# Side-chain swaps in a nanobody designed against Immunity protein 53

Target, Immunity protein 53 from Bacteroidota: MNQGTEERLKEYSWHDCPVYSFKFDDNFSLDIDYILEWKLEKGNSYKYLIAPASLEFIEVTALKINIETSFVNGFEIDRIEYSNGTWGIYLQEGKIEFKAKDFLQKIRKDPIWKTNQFLSEIERN

Starting nanobody, numbered sequentially along the chain: EVQLVESGGGLVRAGGSLRLSCAASLRGLTGVHIILGWFRQDPGKEREFVAAIKRGGDSTSYPDSVKGRFTISKDNARNAVYLQMNNLKPEDTAVYYCAVHVQPRGSDDGSHYWGQGTQVTVSS

Folding the sequences together gives this model.
């Protein structure tokens, strides 16, 4: 069953997801730590179910990247917006804008529970 | 700085509804992960988790005891957090606290900040 792009977007929540690489080839893609679920543990600590994911955008054109950091510890997605083929990926550190026909996200490894919202390098590979 | 002020508590009959509000000012917070929430507490007991929502996006979390009856929501433009409580039971009687959890990016350590609380009393 095919769903429209806007309906499928409702199934995802990218807030706080780290971005640790970009790839520019036939598609534009990001490697991220995707947070599938979170909950409060006993003792007032949150835990997060996280998996490494590849977020791909199909048939990308008009790509603009405007990112400026004041520190070296990477980027996190604040939100992703879509309207009629135009996409904006908004970060605390800036934005990435482009046109694309669609998106696809693939989980690369089984998710694991963490006490923070990121994976180590070993956990990502 | 974090400032939290709850309102909307009161007395309601079982089966009724109440809507709690929290004015949540989160100034000067950058490079952190923020979860907004509600907890409740009977005198002499530990605070009980009720509901949480990410400050960004729409992701929420609830314990089974309130799932389907309580809804947390937010309006970031108004610095507001809400708890809609439906089908209230006498067991829901408690002081309700607005809460903010702040965790620095890249850290395992986070902290809760609390409001003053608002009383909810559900009569049978």
């Amino acid at each position: 069953m095919n769903q429209g792009t806007e309906e499928r977007l409702k199934e995802y929540s990218w807030h706080d997801c780290p971005v640790y690489s970009f790839k520019f080839d036939d598609n534009f893609s990001l490697d991220i730590d995707y947070i599938l679920e979170w909950k409060l543990e006993k003792g007032n600590s949150y835990k997060y179910l996280i998996a490494p994911a590849s977020l791909e955008f199909i048939e990308v054109t008009a790509l603009k990247i405007n990112i400026e950091t004041s520190f070296v510890n990477g980027f996190e997605i604040d939100r992703i917006e879509y309207s009629n083929g135009t996409w904006g990926i908004y970060l605390q550190e800036g934005k990435i804008e482009f046109k694309a026909k669609d998106f696809l996200q693939k989980i690369r490894k089984d998710p694991i529970w963490k006490t923070n919202q990121f994976l180590s390098e070993i956990e990502r590979n | 700085e974090v400032q939290l002020v709850e309102s909307g508590g009161g007395l309601v009959r079982a089966g009724g509804s109440l809507r709690l509000s929290c004015a949540a000012s989160l100034r000067g917070l950058t490079g952190v992960h923020i979860i907004l929430g509600w907890f409740r507490q009977d005198p002499g007991k530990e605070r009980e988790f009720v509901a949480a929502i990410k400050r960004g996006g729409d992701s929420t979390s609830y314990p089974d005891s309130v799932k389907g009856r309580f809804t947390i929501s937010k309006d970031n433009a108004r610095n507001a957090v809400y708890l809609q409580m439906n089908n209230l039971k006498p067991e829901d009687t408690a002081v309700y606290y607005c809460a903010v959890h702040v965790q620095p990016r890249g850290s395992d350590d986070g902290s809760h900040y609390w409001g003053q609380g608002t009383q909810v009393t559900v009569s049978s």

No binding was measured, and every structure and outcome described here is a computed prediction.

## The CDR2 and CDR3 contacts

The first variant put phenylalanine in place of the binder's Lys54, which lay against target His15 and Trp38, formed a salt bridge with Asp16 and hydrogen-bonded to Gln117. Predicted affinity was lower. The ring reached target Tyr48, but this apparently did not repay the loss of lysine's polar bonds and of the binder's Gly56 backbone bond to His15.

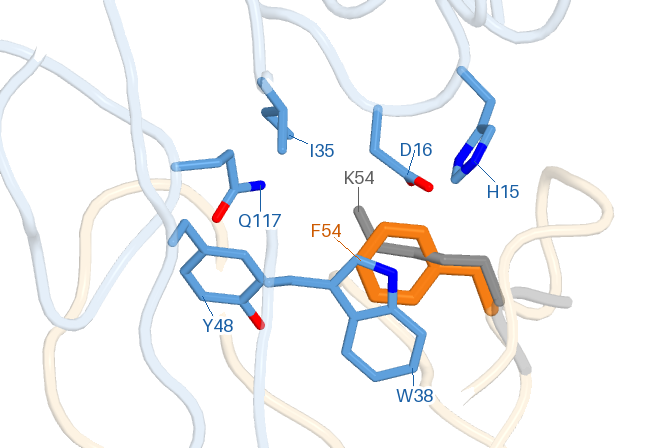
Phenylalanine (orange) in place of Lys54 (gray), with target residues in blue, including His15, Asp16 and Trp38. The close-ups each come from a single predicted structure, whose polar contacts are dashed; a bond that most other predictions lack is treated as absent in the text.

The next variant had phenylalanine in place of His101, which rested on target Tyr46, and tyrosine in place of Arg105, which formed salt bridges with target Glu76 and Glu93 and a hydrogen bond with Gln92. Predicted affinity was essentially unchanged. Phe101 stayed on Tyr46, and Tyr105 kept the Gln92 bond. New bonds from the binder's Ser61 and His112 to the target backbone may have offset the lost salt bridges.

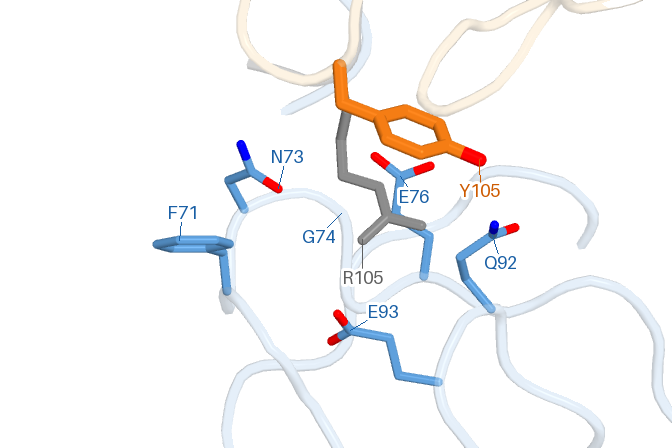
Tyrosine in place of Arg105, near target Glu76, Gln92 and Glu93.

Glutamine in place of His33 was combined with leucine in place of Gly56. The histidine had touched target Asp16 and hydrogen-bonded to Glu76 and Gln117, while the glycine backbone bonded to His15. The variant was predicted to bind far more weakly. It could not be placed reliably on the target, leaving the cause unresolved.

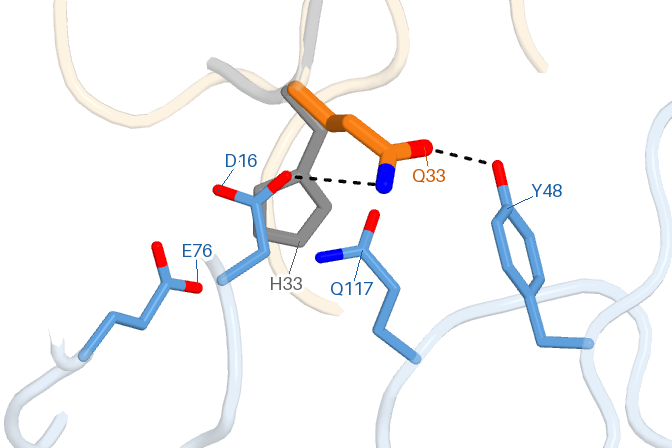
Glutamine in place of His33, with target Asp16, Glu76 and Gln117.

## The surface around target Trp38

Valine was tested in place of Ile53, which only grazed target Trp38. The swap was computed to be neutral. Valine was equally peripheral, so the missing methyl group probably contributed little.

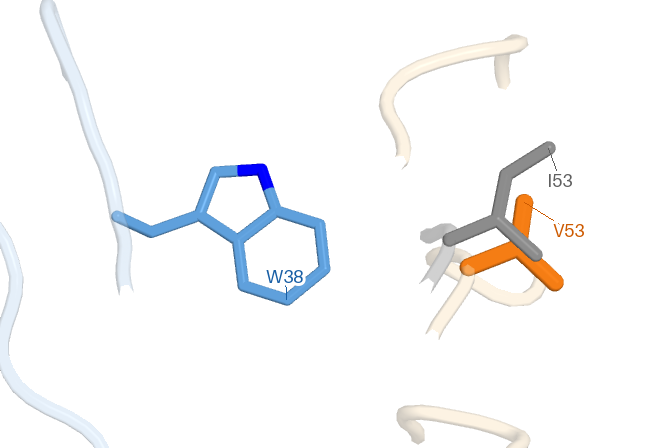
Valine in place of Ile53, beside target Trp38.

Tryptophan was introduced in place of the binder's Ile35, which nestled against target Trp38, Tyr46 and Tyr48. Predicted affinity was much lower. The indole met the same aromatic residues, but the binder's Gln103 lost its bond to the target Thr115 backbone, suggesting that the added bulk disturbed the fit.

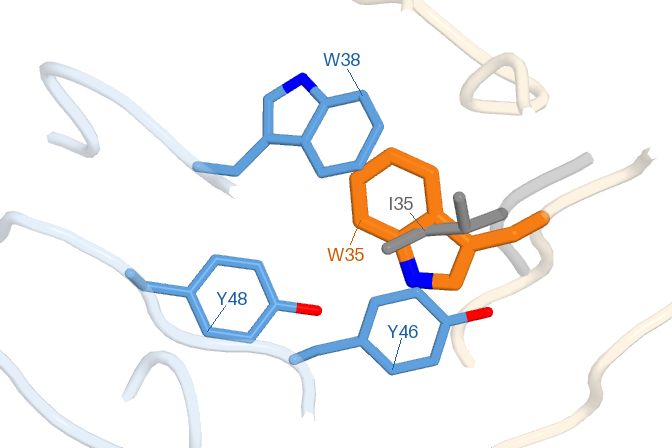
Tryptophan in place of binder Ile35, among target Trp38, Tyr46 and Tyr48.

Another variant carried arginine in place of His33, the partner of target Asp16, Glu76 and Gln117, and phenylalanine in place of Ser61, which touched Trp38. It was predicted to bind more weakly. Arg33 formed a salt bridge with Glu76, and Phe61 extended to target Lys39 and Leu40. However, the histidine's hydrogen bonds and the binder's Gln103 bond disappeared, and either larger side chain could have been responsible.

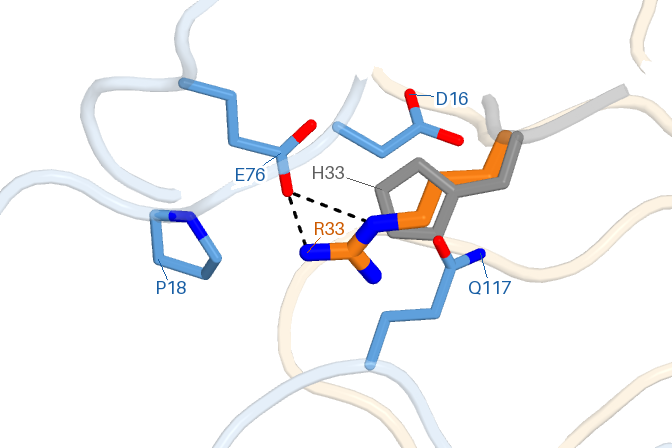
Arginine in place of His33, near target Asp16, Glu76 and Gln117.

Leucine in place of the binder's Ile35, at the target's aromatic cluster, was paired with asparagine in place of Ile53, at the fringe of Trp38. The pair was computed to be strongly unfavorable. Leu35 no longer reached target Tyr48, hinting that branching matters as well as size, although Asn53 may also have unsettled CDR2.

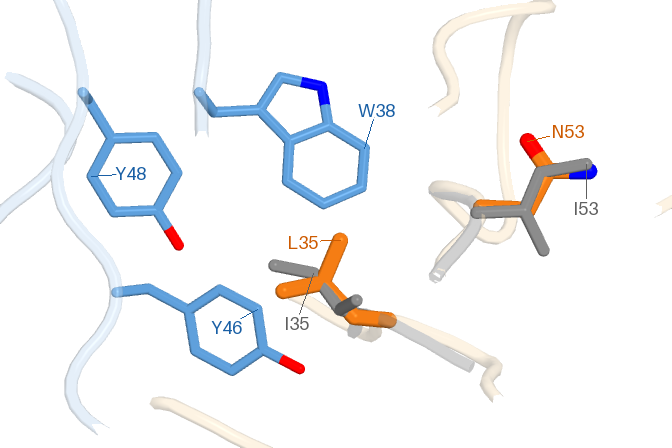
Leucine in place of binder Ile35 and asparagine in place of Ile53, with target Trp38, Tyr46 and Tyr48.

Isoleucine was then tried in place of Ser61, whose only partner was target Trp38. Predicted affinity was higher, and this variant became the parent sequence. Ile61 also touched target Lys39 and Tyr46, probably burying more nonpolar surface. The gain came even though the binder's Lys54 lost its salt bridge to Asp16.

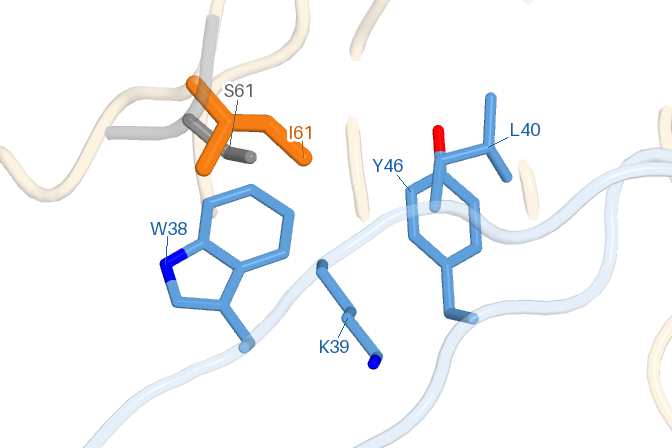
Isoleucine in place of Ser61, with target Trp38, Lys39 and Tyr46.

## The target's His15, Trp38 and Gln92 regions

The following variant had phenylalanine in place of both Lys54, now touching only target Trp38, and His101, on Tyr46. Predicted affinity stayed about level with the parent sequence. Phe54 added contacts with target His15, Asp16 and Tyr48, while the binder's His33 traded its Glu76 hydrogen bond for one to Tyr48. With the salt bridge already gone, removing lysine may have cost less.

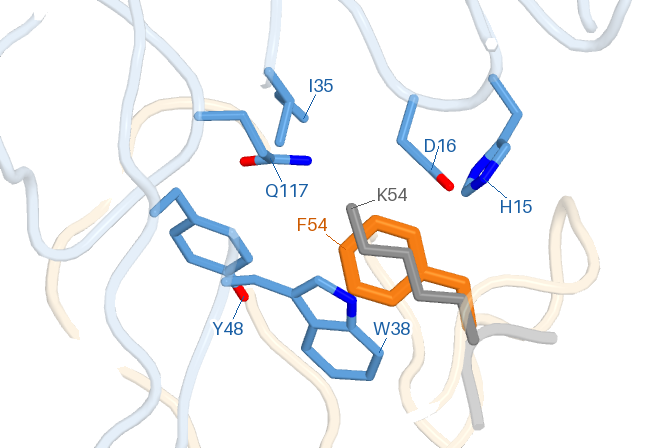
Phenylalanine in place of Lys54, with target His15, Asp16, Trp38 and Tyr48.

Phenylalanine in place of Lys54, on target Trp38, was next combined with tyrosine in place of Gly31, which brushed Gln92. This variant was predicted to bind more tightly and became the parent sequence. Tyr31 lay against target Val72 and Gln92, bonding to the latter through its backbone, and Phe54 spanned His15, Trp38 and Tyr48. The binder's Arg105 shifted from Gln92 toward Asn73. Broader packing plausibly helped, but neither swap was tested alone on this background.

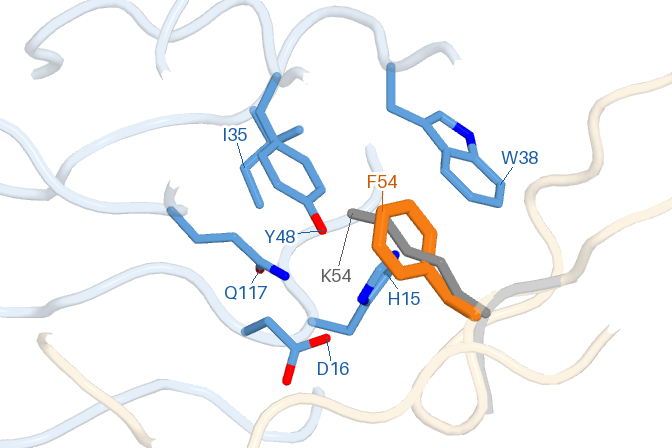
Phenylalanine in place of Lys54, among target His15, Trp38 and Tyr48.

Leucine in place of Ile61, which contacted target Trp38, Lys39 and Tyr46, came with aspartate in place of Ser107, which skimmed Asn116 and Phe118. The combination was computed to be unfavorable. Leu61 exchanged target Tyr46 for Leu40, and the Asp107 backbone bonded to Asn116. Either the altered branching or the added charge could explain the decline.

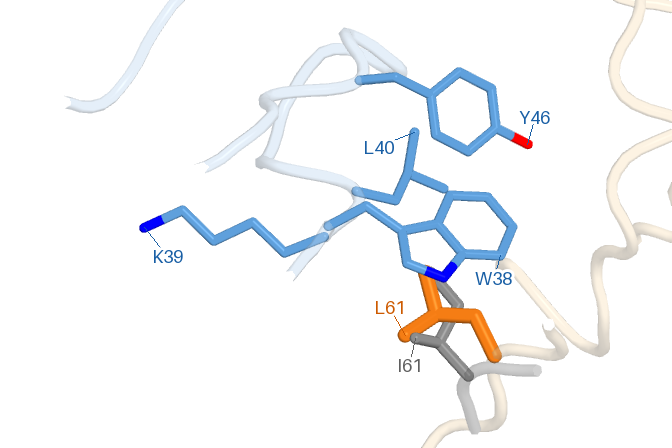
Leucine in place of Ile61, with target Trp38, Lys39, Leu40 and Tyr46.

A further variant put leucine in place of Gly57, at the edge of target His15, and tyrosine in place of Ser59, which touched and hydrogen-bonded to Trp38. Predicted affinity was far lower. No dependable binding arrangement emerged, perhaps because this CDR2 turn lacked room for large side chains.

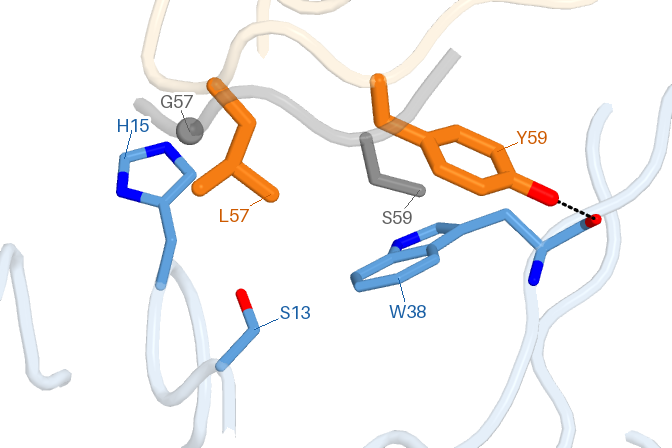
Tyrosine in place of Ser59 and leucine in place of Gly57, near target Ser13, His15 and Trp38.

## The aromatic cluster and the acidic patch

Tyrosine was examined in place of the binder's Ile35, the neighbor of target Trp38, Tyr46 and Tyr48. The swap was computed to be highly unfavorable. The complex could not be modelled with confidence, but together with the tryptophan result this suggested a site too tight for a large ring.

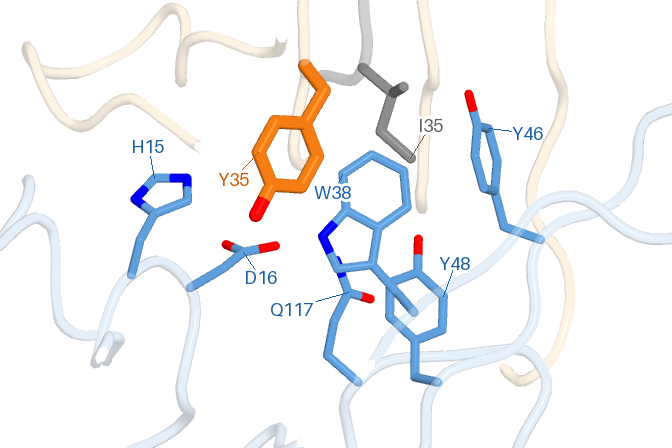
Tyrosine in place of binder Ile35, with target Trp38, Tyr46 and Tyr48.

Asparagine in place of Tyr31, which touched target Val72 and Gln92, accompanied arginine in place of His33, which hydrogen-bonded to Glu76 and Gln117. The result was predicted to bind more weakly. Asn31 made only glancing contact with target Phe71, and Arg33 left Glu76, bonding to the Asp16 backbone. Reduced packing and lost histidine bonds may both have contributed.

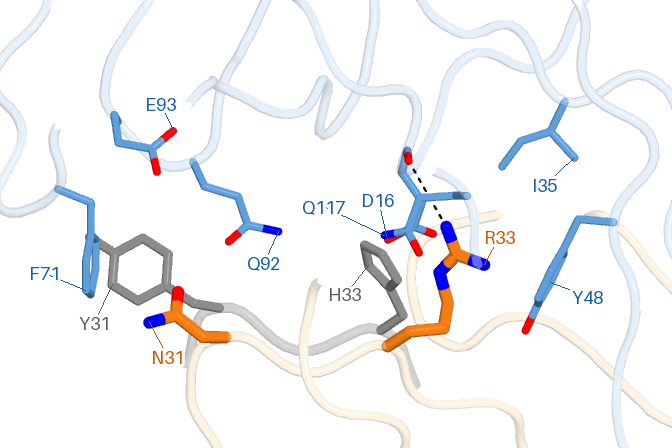
Arginine in place of His33 and asparagine in place of Tyr31, with target Asp16, Phe71, Gln92 and Gln117.

Isoleucine in place of Ser59, the hydrogen-bond partner of target Trp38, was tested with tyrosine in place of Arg105, which engaged Asn73, Gly74, Glu76 and Glu93. Predicted affinity was much lower. Ile59 touched target Ser13 and Trp38 without the hydrogen bond, Tyr105 gave up the salt bridges, and the binder's His33 lost Glu76. Since Tyr105 had been tolerated earlier, suspicion fell on Ile59, though the parent sequence had since changed.

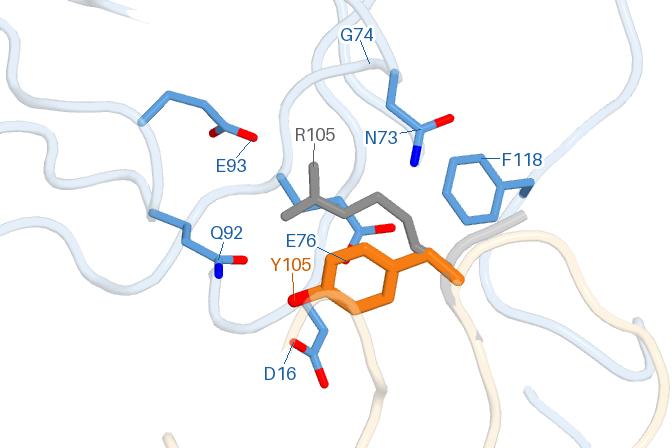
Tyrosine in place of Arg105, near target Glu76, Glu93 and Phe118.

## The CDR2 strands and turn

Threonine in place of Gly57, marginally touching target His15, was joined by leucine in place of Ser107, loosely associated with Asn116 and Phe118. The variant was predicted to bind far more weakly. Thr57 pressed against His15 while the binder's Phe54 lost it, and Gln103 again lost its bond to target Thr115. Leu107 remained peripheral. Crowding in the turn was a plausible but unisolated cause.

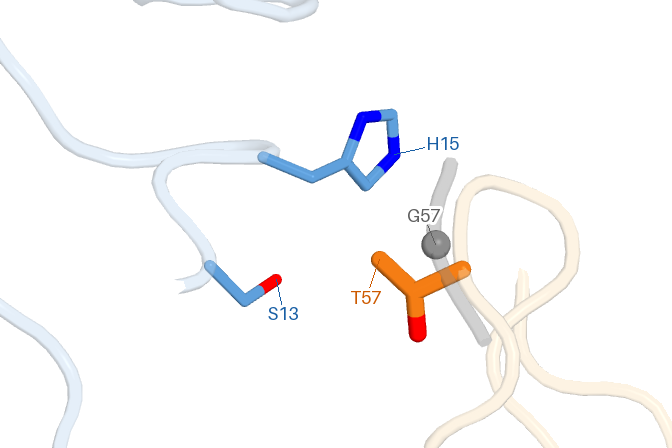
Threonine in place of Gly57, beside target Ser13 and His15.

Methionine in place of Phe54, which covered target His15, Trp38 and Tyr48, was paired with glycine in place of Ile61, which met Trp38, Lys39 and Tyr46. The pair was computed to be very unfavorable. Met54 missed Tyr48, Gly61 scarcely reached Trp38, and the binder's Ala52 lost Tyr46, so poorer coverage of the aromatic cluster was the likely reason.

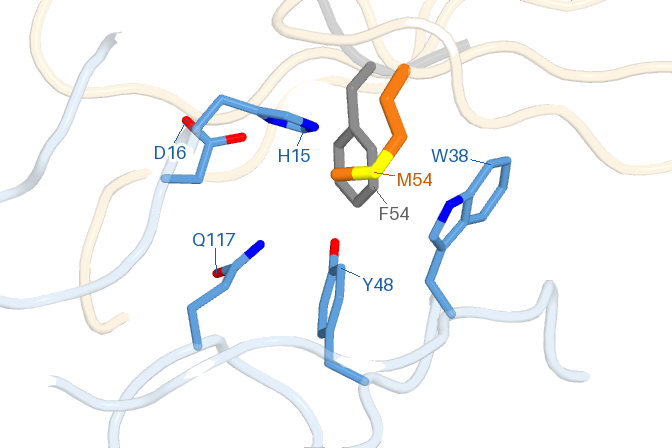
Methionine in place of Phe54, with target His15, Trp38 and Tyr48.

Valine in place of Ile53 was combined with serine in place of Thr60; both original residues only skirted target Trp38. Predicted affinity was higher, and both swaps were kept. The new residues were just as peripheral, although the binder's Tyr31 and Arg105 rearranged around target Asn73. The contacts offered no clear explanation, and Ser60 was never tested alone.

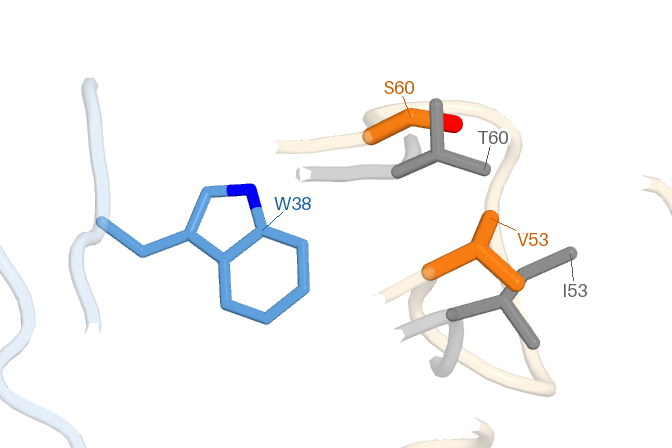
Valine in place of Ile53 and serine in place of Thr60, beside target Trp38.

## The complete interface

This last variant was the best overall. It carried Tyr31, Val53, Phe54, Ser60 and Ile61, had a confidently modelled interface, and was predicted to bind far more tightly than the starting nanobody.

Final sequence: EVQLVESGGGLVRAGGSLRLSCAASLRGLTYVHIILGWFRQDPGKEREFVAAVFRGGDSSIYPDSVKGRFTISKDNARNAVYLQMNNLKPEDTAVYYCAVHVQPRGSDDGSHYWGQGTQVTVSS

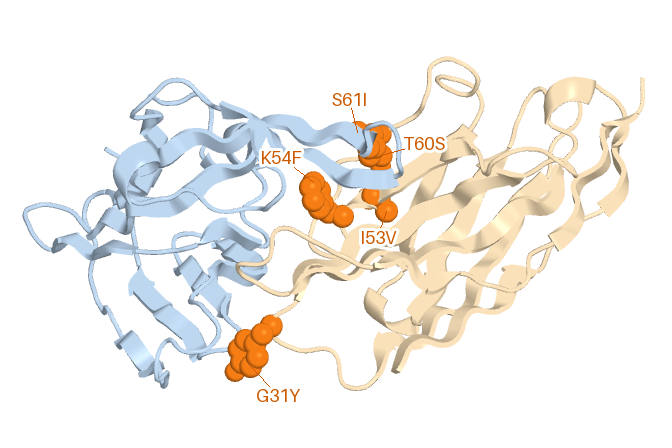
The final complex, with the target pale blue, the binder pale orange and side chains differing from the start as orange spheres.

The predictions favored closely fitted nonpolar coverage of target Trp38, Tyr46 and Tyr48. On the binder, this meant isoleucine at positions 35 and 61, with phenylalanine at 54 in the company of Ile61 and Tyr31. Framework Phe39 and Phe49 covered target Leu40, and Tyr31 extended the interface to Asn73 and Gln92.

Polar contacts bordered this core. The binder's His33 and Arg105 faced the target's acidic residues, with histidine the preferred choice and arginine apparently more replaceable. Ser59 hydrogen-bonded to target Trp38, and Gln103 and Asp108 held Thr115, with Asp108 also reaching Asn116.

The predictions argued most directly against large rings at binder position 35. Paired swaps also cautioned against replacing His33, enlarging Gly56, Gly57 or Ser59, and stripping nonpolar bulk from positions 54 and 61.